# Interface mutations in a minibinder against a Nocardia anti-sigma factor

The target is an anti-sigma factor from Nocardia.

Target sequence: MVSSERIIADSRQSASVHVRIGAELGQLVLVRAIAETAALLSEFTLDEVADIRMALDEAATCLILAAAPGSQIRCEFIADGFRMRITVRGVCAEPDPVNESGLGWNVLHTITDHLAVEHAPYDTVRSGWPVVVTFSRVRRLHR

Starting binder sequence: MDENFAILLRRIGDLGDEFEPHAAFVRRNNRDDEEAEEIIREAFRRMLRTVGKYVEIYRRVKQ

The two are predicted to dock like this:
């Protein structure tokens, strides 16, 4: 069996880290540490790492504050050439948790190179509305 | 105090709460005091830059 743990050869095209946490603000410290480490290992500057962490904080906070009781947040970190792409998935207690006039959303929009939100209909199995926030940051070439 | 300002203050507080232990760790784990202070100064500058970004965006949202 050509094992999936040999993904290292495939990860030259991309590298990914997945983390799943309970939808609680106290869990952000873990997700922050992972995001910072992933960005540092992908050779982002310390200033760029700080921006990625800002964006993660705001995206995750948005979904955590809107989270359906007992639900989880899933974060995926994908480093792809000069880009870090981060996907934050949650199951929300309301169909549209995004406040476009809020500070957090405007921070996301300002400091990321790409920002997208995907909404889905109510999911009866998970008892809530799935929402996916995806953002990316491109690292500078001169370091 | 509006909701966005409360969020701003919380984020500034969070940044300060992260900075203080980091500074203490750097001082404790560096034998060269001058090197430790340089590391701390750079970290403080980055923290202030992040605060500045939050404030700038807050002002824009408030308009």
């Amino acid at each position: 069996m050509v094992s999936s743990e040999r993904i290292i050869a495939d990860s030259r095209q991309s590298a990914s880290v997945h983390v799943r946490i309970g939808a609680e603000l106290g869990q952000l410290v873990l997700v922050r540490a992972i995001a910072e480490t992933a960005a540092l290992l992908s050779e982002f500057t310390l200033d760029e790492v700080a921006d990625i962490r800002m964006a993660l904080d705001e995206a995750a906070t948005c979904l955590i504050l809107a989270a359906a009781p007992g639900s989880q947040i899933r974060c995926e970190f994908i480093a792809d050439g000069f880009r870090m792409r981060i996907t934050v998935r949650g199951v929300c207690a309301e169909p549209d948790p995004v406040n476009e006039s809020g500070l957090g959303w405007n921070v996301l929009h300002t400091i990321t190179d790409h920002l997208a939100v995907e909404h889905a209909p109510y999911d009866t199995v998970r008892s809530g509305w799935p929402v996916v926030v995806t953002f990316s940051r491109v690292r500078r070439l001169h370091r | 105090m509006d909701e966005n300002f409360a969020i701003l203050l919380r984020r500034i507080g969070d940044l300060g709460d992260e900075f203080e232990p980091h500074a203490a760790f750097v001082r404790r784990n560096n034998r060269d005091d001058e090197e430790a202070e340089e590391i701390i100064r750079e970290a403080f500058r980055r923290m202030l830059r992040t605060v500045g970004k939050y404030v700038e965006i807050y002002r824009r949202v408030k308009q």

All structures here are predictions, and the binding outcomes are computed from them rather than measured.

## 1. Arg11

Mutating arginine 11 to serine in the binder's first helix is predicted to impair binding. Arg11 forms a salt bridge with target Glu58 and a hydrogen bond with Thr61, despite lying near the target's like-charged Arg32. Serine offers only a hydrogen bond to Glu58, probably a poor exchange. The starting design remains the template, the best design so far, on which each new variant is built.

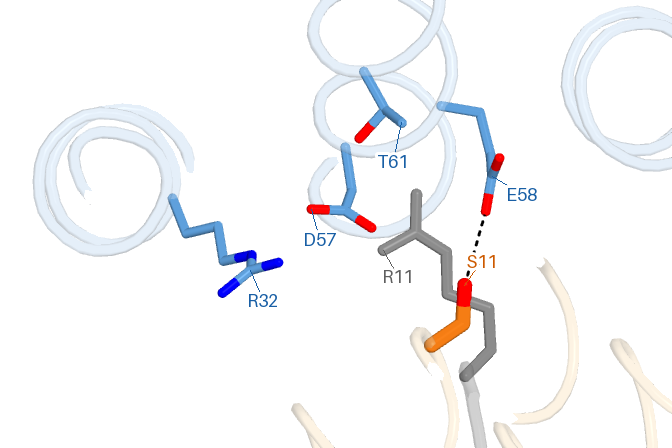
Arginine 11 to serine, with the old side chain gray, the new one orange, and target Arg32, Asp57, Glu58 and Thr61 blue. Each close-up shows one of several predicted models, with close polar atoms joined by dashes; the description keeps to bonds found in a majority of the models.

## 2. Leu8, Leu15 and Tyr58

With leucine 8 to methionine, leucine 15 to proline and tyrosine 58 to glutamate, predicted affinity decreases sharply. In the template, Leu8 rests against target Leu103, while Leu15 and Tyr58 graze target Arg53 and Leu103, respectively. The variant cannot be placed reliably on the target. Proline may disrupt the first helix, although its effect is not isolated.

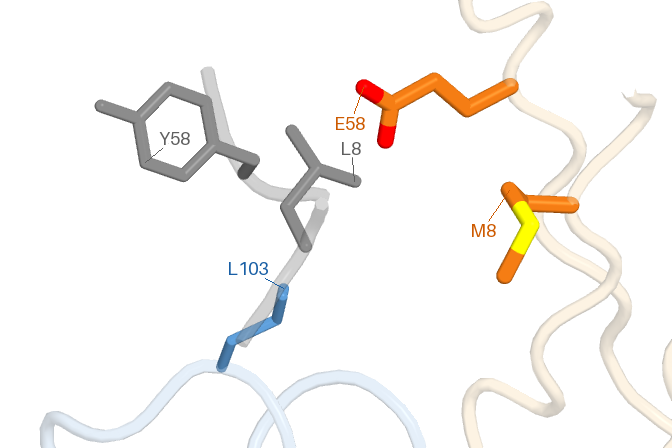
Tyrosine 58 to glutamate and leucine 8 to methionine, overlaid on the template pose beside target Leu103.

## 3. Ile7, Leu8 and Arg11

Combining isoleucine 7 to arginine, leucine 8 to lysine and arginine 11 to phenylalanine is expected to give a much weaker binder. No dependable binding mode emerges. Charges replace the first helix's hydrophobic contacts with target Leu103, and a nonpolar ring replaces the partner of target Glu58, so either mismatch could contribute.

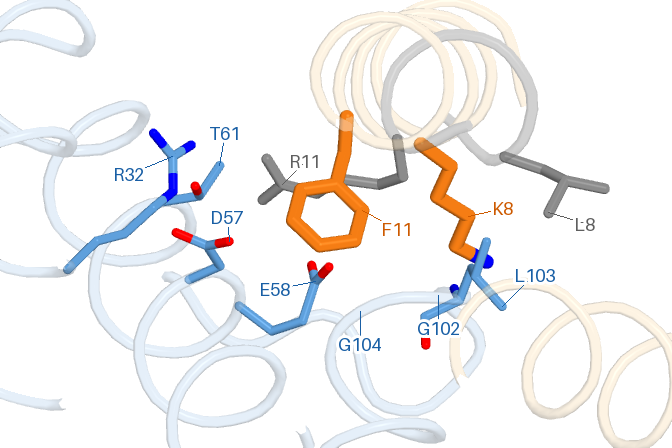
Arginine 11 to phenylalanine and leucine 8 to lysine on the template pose, near target Arg32, Glu58, Thr61 and Leu103.

## 4. Asn4

Mutating asparagine 4 to aspartate is predicted to improve binding. Both residues lie against target Gly102 and Leu103 and hydrogen-bond to the Leu103 backbone, but aspartate loses the bond to the Ser101 backbone. These contacts do not explain the gain; a negative charge may stabilize the start of the first helix. This variant becomes the template.

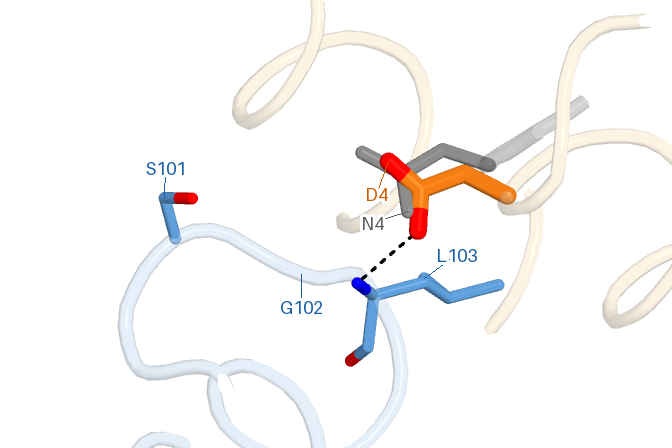
Asparagine 4 to aspartate beside target Ser101, Gly102 and Leu103.

## 5. Thr50, Ile57 and Tyr58

For threonine 50 to isoleucine, isoleucine 57 to phenylalanine and tyrosine 58 to leucine, all in the second helix, the predicted effect is strongly negative. Template Thr50 contacts target Met54, and Ile57 nestles among target Leu103, Asn106, Val107 and Thr110. Phenylalanine may be too bulky there, but the variant's placement is uncertain and the mutations cannot be separated.

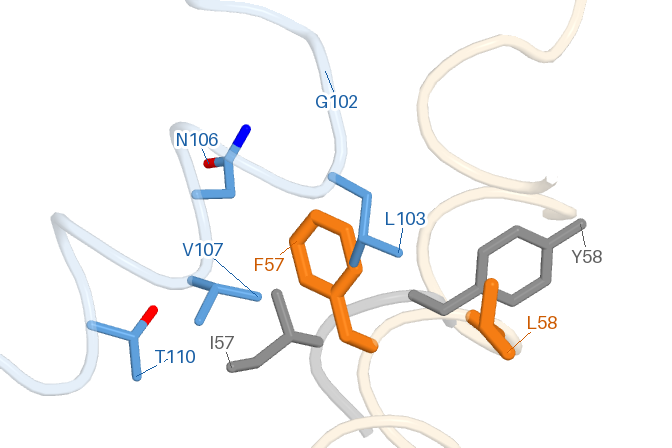
Isoleucine 57 to phenylalanine and tyrosine 58 to leucine on the template pose, with target Leu103, Asn106, Val107 and Thr110.

## 6. Ile7, Leu8 and Glu18

Together, isoleucine 7 to glycine, leucine 8 to valine and glutamate 18 to aspartate are predicted to diminish binding greatly. Gly7 hardly reaches target Leu103, although binder Val8 and Arg11 now lean on it. Glu18 pairs with target Arg32 and Arg53, whereas the shorter aspartate retains only Arg53. Binder Asp4 also loses its hydrogen bond to the target backbone. Reduced reach and a more flexible first helix may both matter.

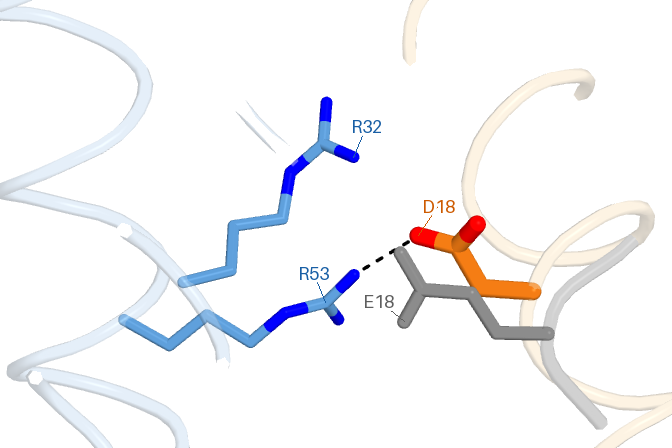
Glutamate 18 to aspartate with target Arg32 and Arg53.

## 7. Arg46, Lys53 and Tyr58

The variant carrying arginine 46 to leucine, lysine 53 to arginine and tyrosine 58 to arginine is expected to be a far weaker binder. In the template's second helix, Arg46 lies against target Leu46, and Lys53 pairs with target Asp51 while touching Met54. Although position 53 keeps its charge, no convincing complex is modelled, leaving the cause unresolved.

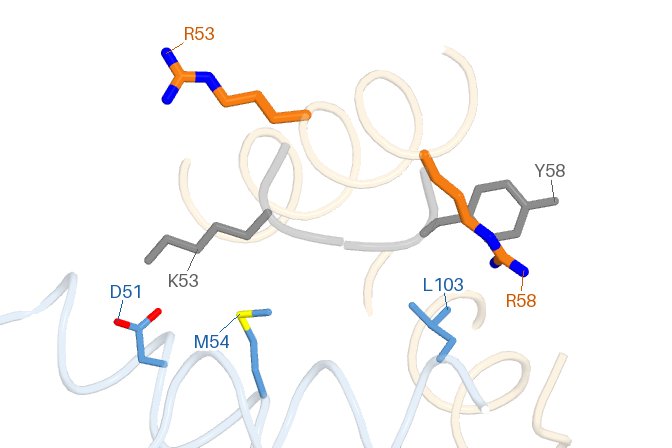
Lysine 53 to arginine and tyrosine 58 to arginine, overlaid on the template pose with target Asp51, Met54 and Leu103.

## 8. Val61

Predicted affinity decreases steeply on mutating valine 61 to proline. Val61, near the end of the second helix, contacts target Asn106; the variant has no well-defined position on the target. Proline lacks a backbone amide hydrogen and plausibly distorts this helical turn.

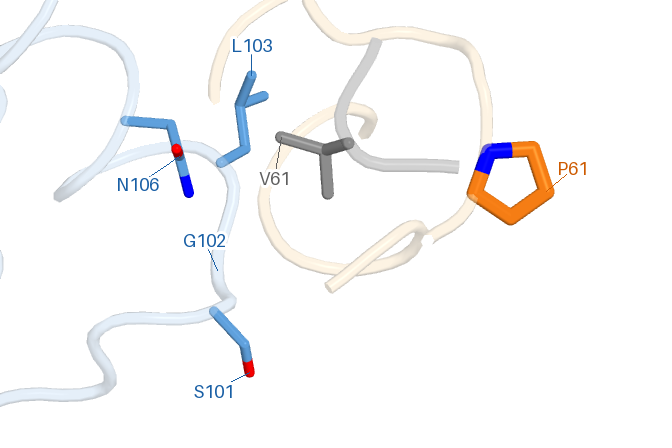
Valine 61 to proline on the template pose, near target Ser101, Gly102, Leu103 and Asn106.

## 9. Asp14, Thr50 and Tyr54

Mutating aspartate 14 to leucine, threonine 50 to leucine and tyrosine 54 to arginine is predicted to impair binding severely. Template Asp14 forms a salt bridge with target Arg32. Tyr54, on the second helix, sits against target Met54, Glu58 and Val107 and hydrogen-bonds to Glu58. Losing either the acid or the ring could explain why no reliable arrangement is found.

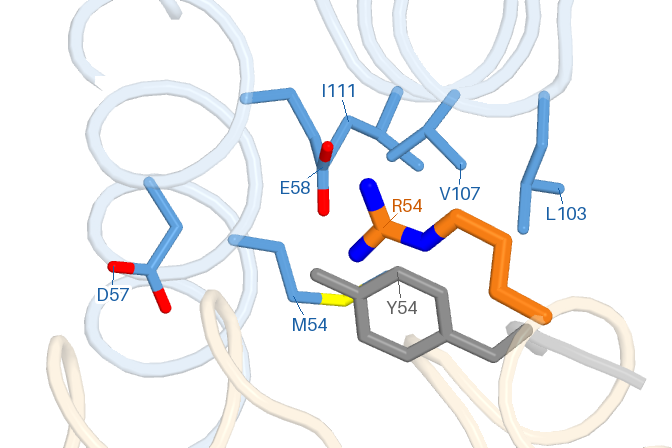
Tyrosine 54 to arginine on the template pose, among target Met54, Glu58, Leu103 and Val107.

## 10. Arg46

The predicted effect of arginine 46 to isoleucine alone is strongly negative. Arginine rests against target Leu46, which would seem to suit a hydrophobic replacement, yet the variant's binding mode is unresolved. The contacts do not account for so large a loss.

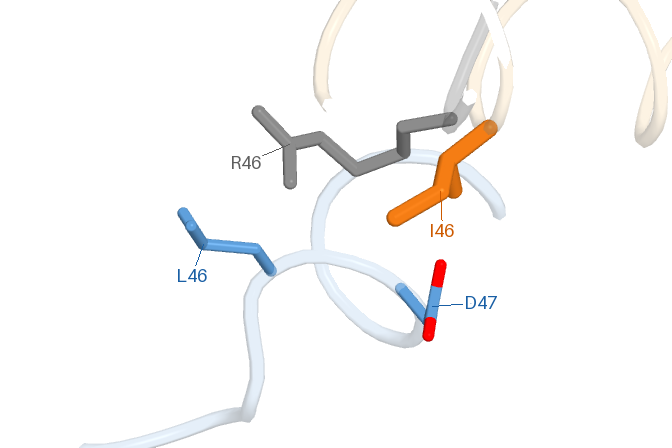
Arginine 46 to isoleucine, overlaid on the template pose beside target Leu46 and Asp47.

## 11. Glu3, Arg46 and Lys53

A much weaker binder is expected from glutamate 3 to proline, arginine 46 to isoleucine and lysine 53 to isoleucine. Binder Glu3 has no consistent target partner, while Ile53 cannot reproduce the salt bridge to target Asp51. The modelled complex is unreliable, but that is also true with binder Ile46 alone, so the other mutations remain hard to judge.

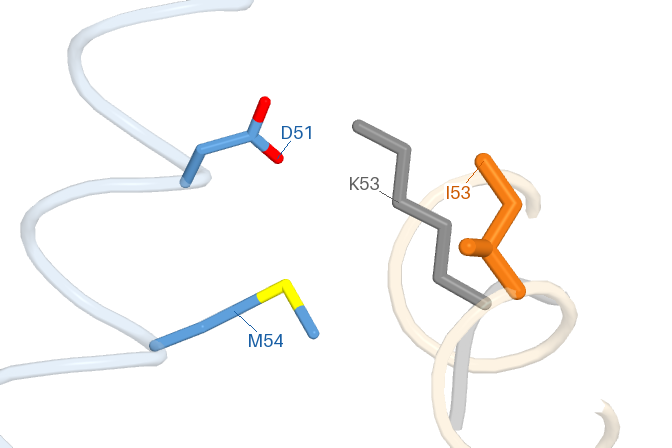
Lysine 53 to isoleucine on the template pose, with target Asp51 and Met54.

## 12. Arg11

Mutating arginine 11 to leucine is predicted to diminish binding drastically. Leucine can neither pair with target Glu58 nor hydrogen-bond to Thr61, and the binder's orientation becomes uncertain. Taken with the serine variant, this suggests that the site favors a long, positively charged side chain.

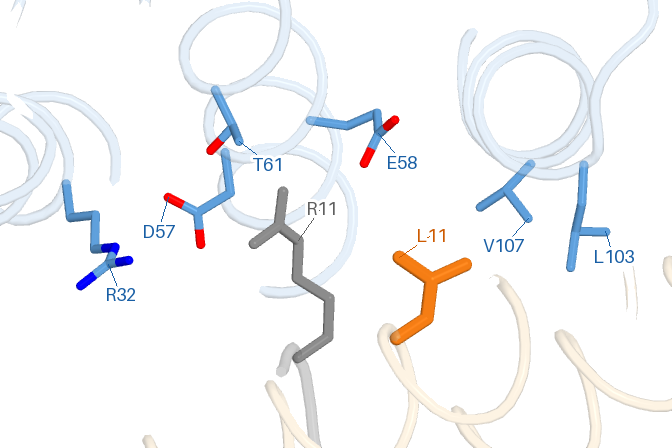
Arginine 11 to leucine with target Arg32, Asp57, Glu58 and Thr61.

## 13. Arg46, Ile57 and Val61

With arginine 46 to isoleucine, isoleucine 57 to threonine and valine 61 to methionine, predicted affinity is essentially unchanged. Ile46 maintains contact with target Leu46, Thr57 loses target Thr110, and the longer Met61 reaches target Gly102 and Leu103 as well as Asn106. Binder Arg45 gains a salt bridge to target Asp47, while Lys53 loses its own to target Asp51. The accompanying mutations apparently offset the cost of Ile46, but the template is retained.

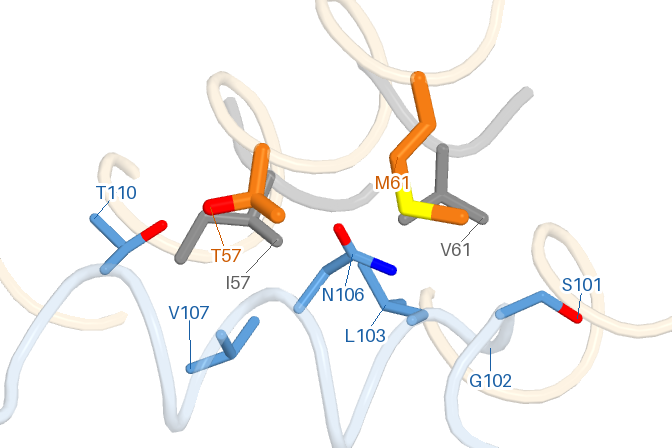
Isoleucine 57 to threonine and valine 61 to methionine, with target Gly102, Leu103, Asn106, Val107 and Thr110.

## 14. Leu15, Tyr54 and Val61

Combining leucine 15 to tyrosine, tyrosine 54 to threonine and valine 61 to leucine is predicted to impair binding greatly. Position 15 stays peripheral, and Leu61 adds contact with target Leu103. Thr54, however, only brushes target Met54, Leu103 and Val107 and lacks the hydrogen bond to Glu58. Removal of the ring is a likely cause, though not an isolated one.

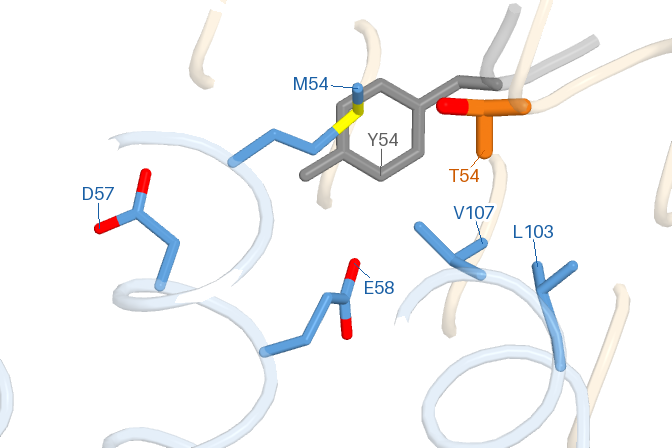
Tyrosine 54 to threonine among target Met54, Glu58, Leu103 and Val107.

## 15. Asp4, Asp14 and Ile57

With aspartate 4 to leucine, aspartate 14 to tyrosine and isoleucine 57 to valine, predicted affinity decreases. Leu4 still touches target Leu103 but loses the backbone hydrogen bond and the Gly102 contact, and Tyr14 gives up the salt bridge to target Arg32. Val57 preserves the contacts of isoleucine, so the lost aspartates are the more plausible explanation.

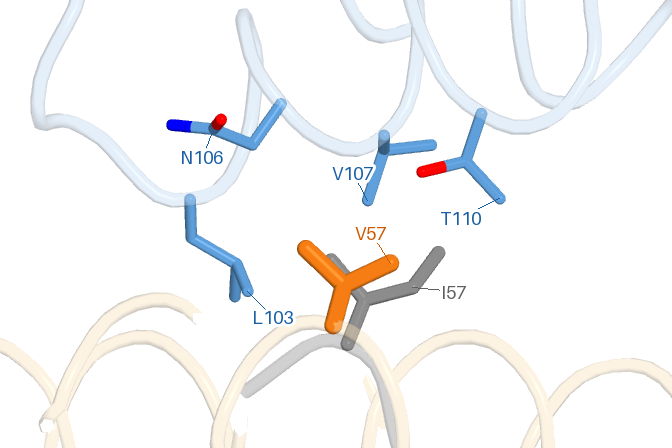
Isoleucine 57 to valine with target Leu103, Asn106, Val107 and Thr110.

## 16. Tyr54

Mutating tyrosine 54 to isoleucine is expected to yield a far weaker binder. No trustworthy complex is obtained. This single mutation suggests that hydrophobicity alone is insufficient: tyrosine both spans target Met54 and Val107 with its ring and offers a hydroxyl to target Glu58.

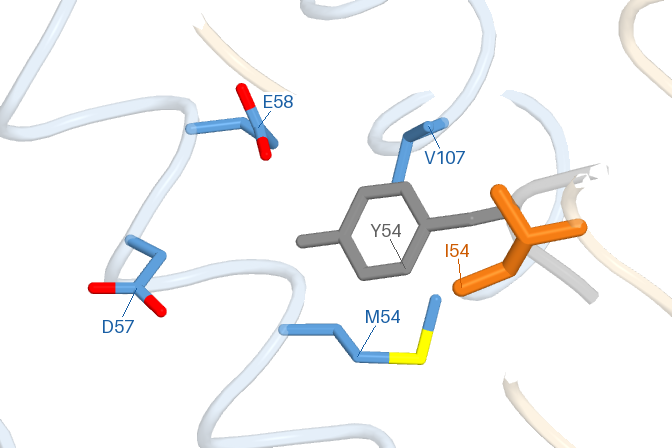
Tyrosine 54 to isoleucine on the template pose, near target Met54, Asp57, Glu58 and Val107.

## 17. Ile7, Thr50 and Ile57

Together, isoleucine 7 to leucine, threonine 50 to serine and isoleucine 57 to valine are predicted to boost binding. Leu7 and Val57 keep their predecessors' partners. The smaller Ser50 only skims target Ala50 and Met54, and binder Lys53 leaves Met54, while binder Arg49 settles against target Asp47 and hydrogen-bonds to its backbone. The second helix may seat more favorably, but no single mutation can be credited. All three are carried forward.

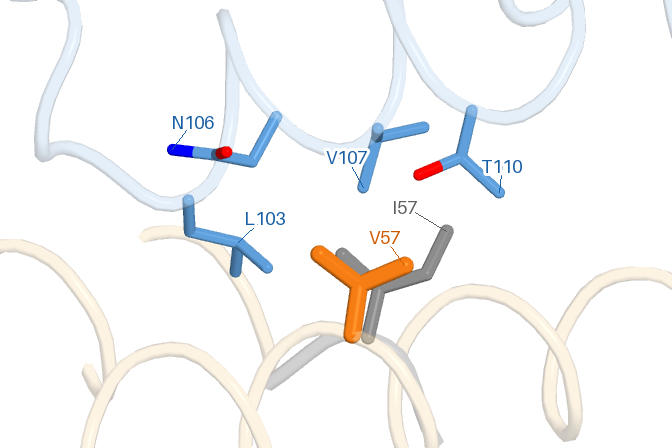
Isoleucine 57 to valine beside target Leu103, Asn106, Val107 and Thr110.

## What the predictions favor

Variant 17 is the best design overall and is expected to be a much stronger binder than the starting sequence. It carries asparagine 4 to aspartate, isoleucine 7 to leucine, threonine 50 to serine and isoleucine 57 to valine.

Final binder sequence: MDEDFALLLRRIGDLGDEFEPHAAFVRRNNRDDEEAEEIIREAFRRMLRSVGKYVEVYRRVKQ

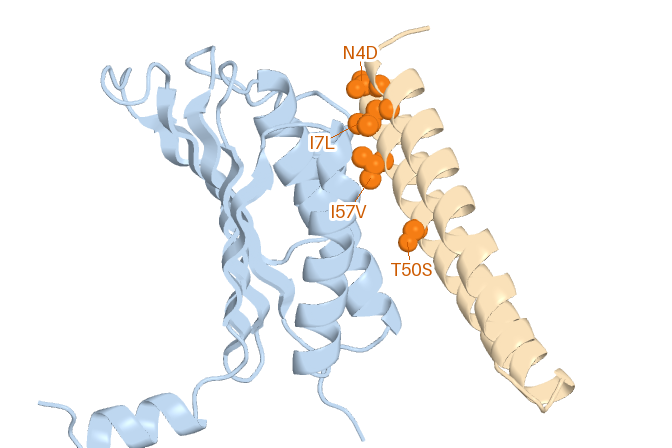
The final complex, with the target pale blue, the binder pale orange and side chains that differ from the start as orange spheres.

On the binder's first helix, the predictions favor aspartate at position 4 and an aliphatic residue at 7, both against the target loop bearing Leu103. Further along, they favor complementary charges: arginine at 11 for target Glu58 and Thr61 and, judging from combined mutations, aspartate at 14 for target Arg32 and glutamate at 18 for Arg32 and Arg53.

On the second helix, they favor tyrosine at 54 against target Met54, Glu58 and Val107, and a compact aliphatic residue at 57 among target Leu103, Asn106, Val107 and Thr110. Binder Arg45, Arg49 and Lys53 complement target Asp47 and Asp51. A small polar residue appears to suit position 50, although it is never varied alone.

The clearest changes to avoid are serine or leucine at binder position 11, isoleucine at 54 and proline at 61. Isoleucine at 46 depends on context: it is predicted to be very costly alone, yet tolerated alongside binder Thr57 and Met61.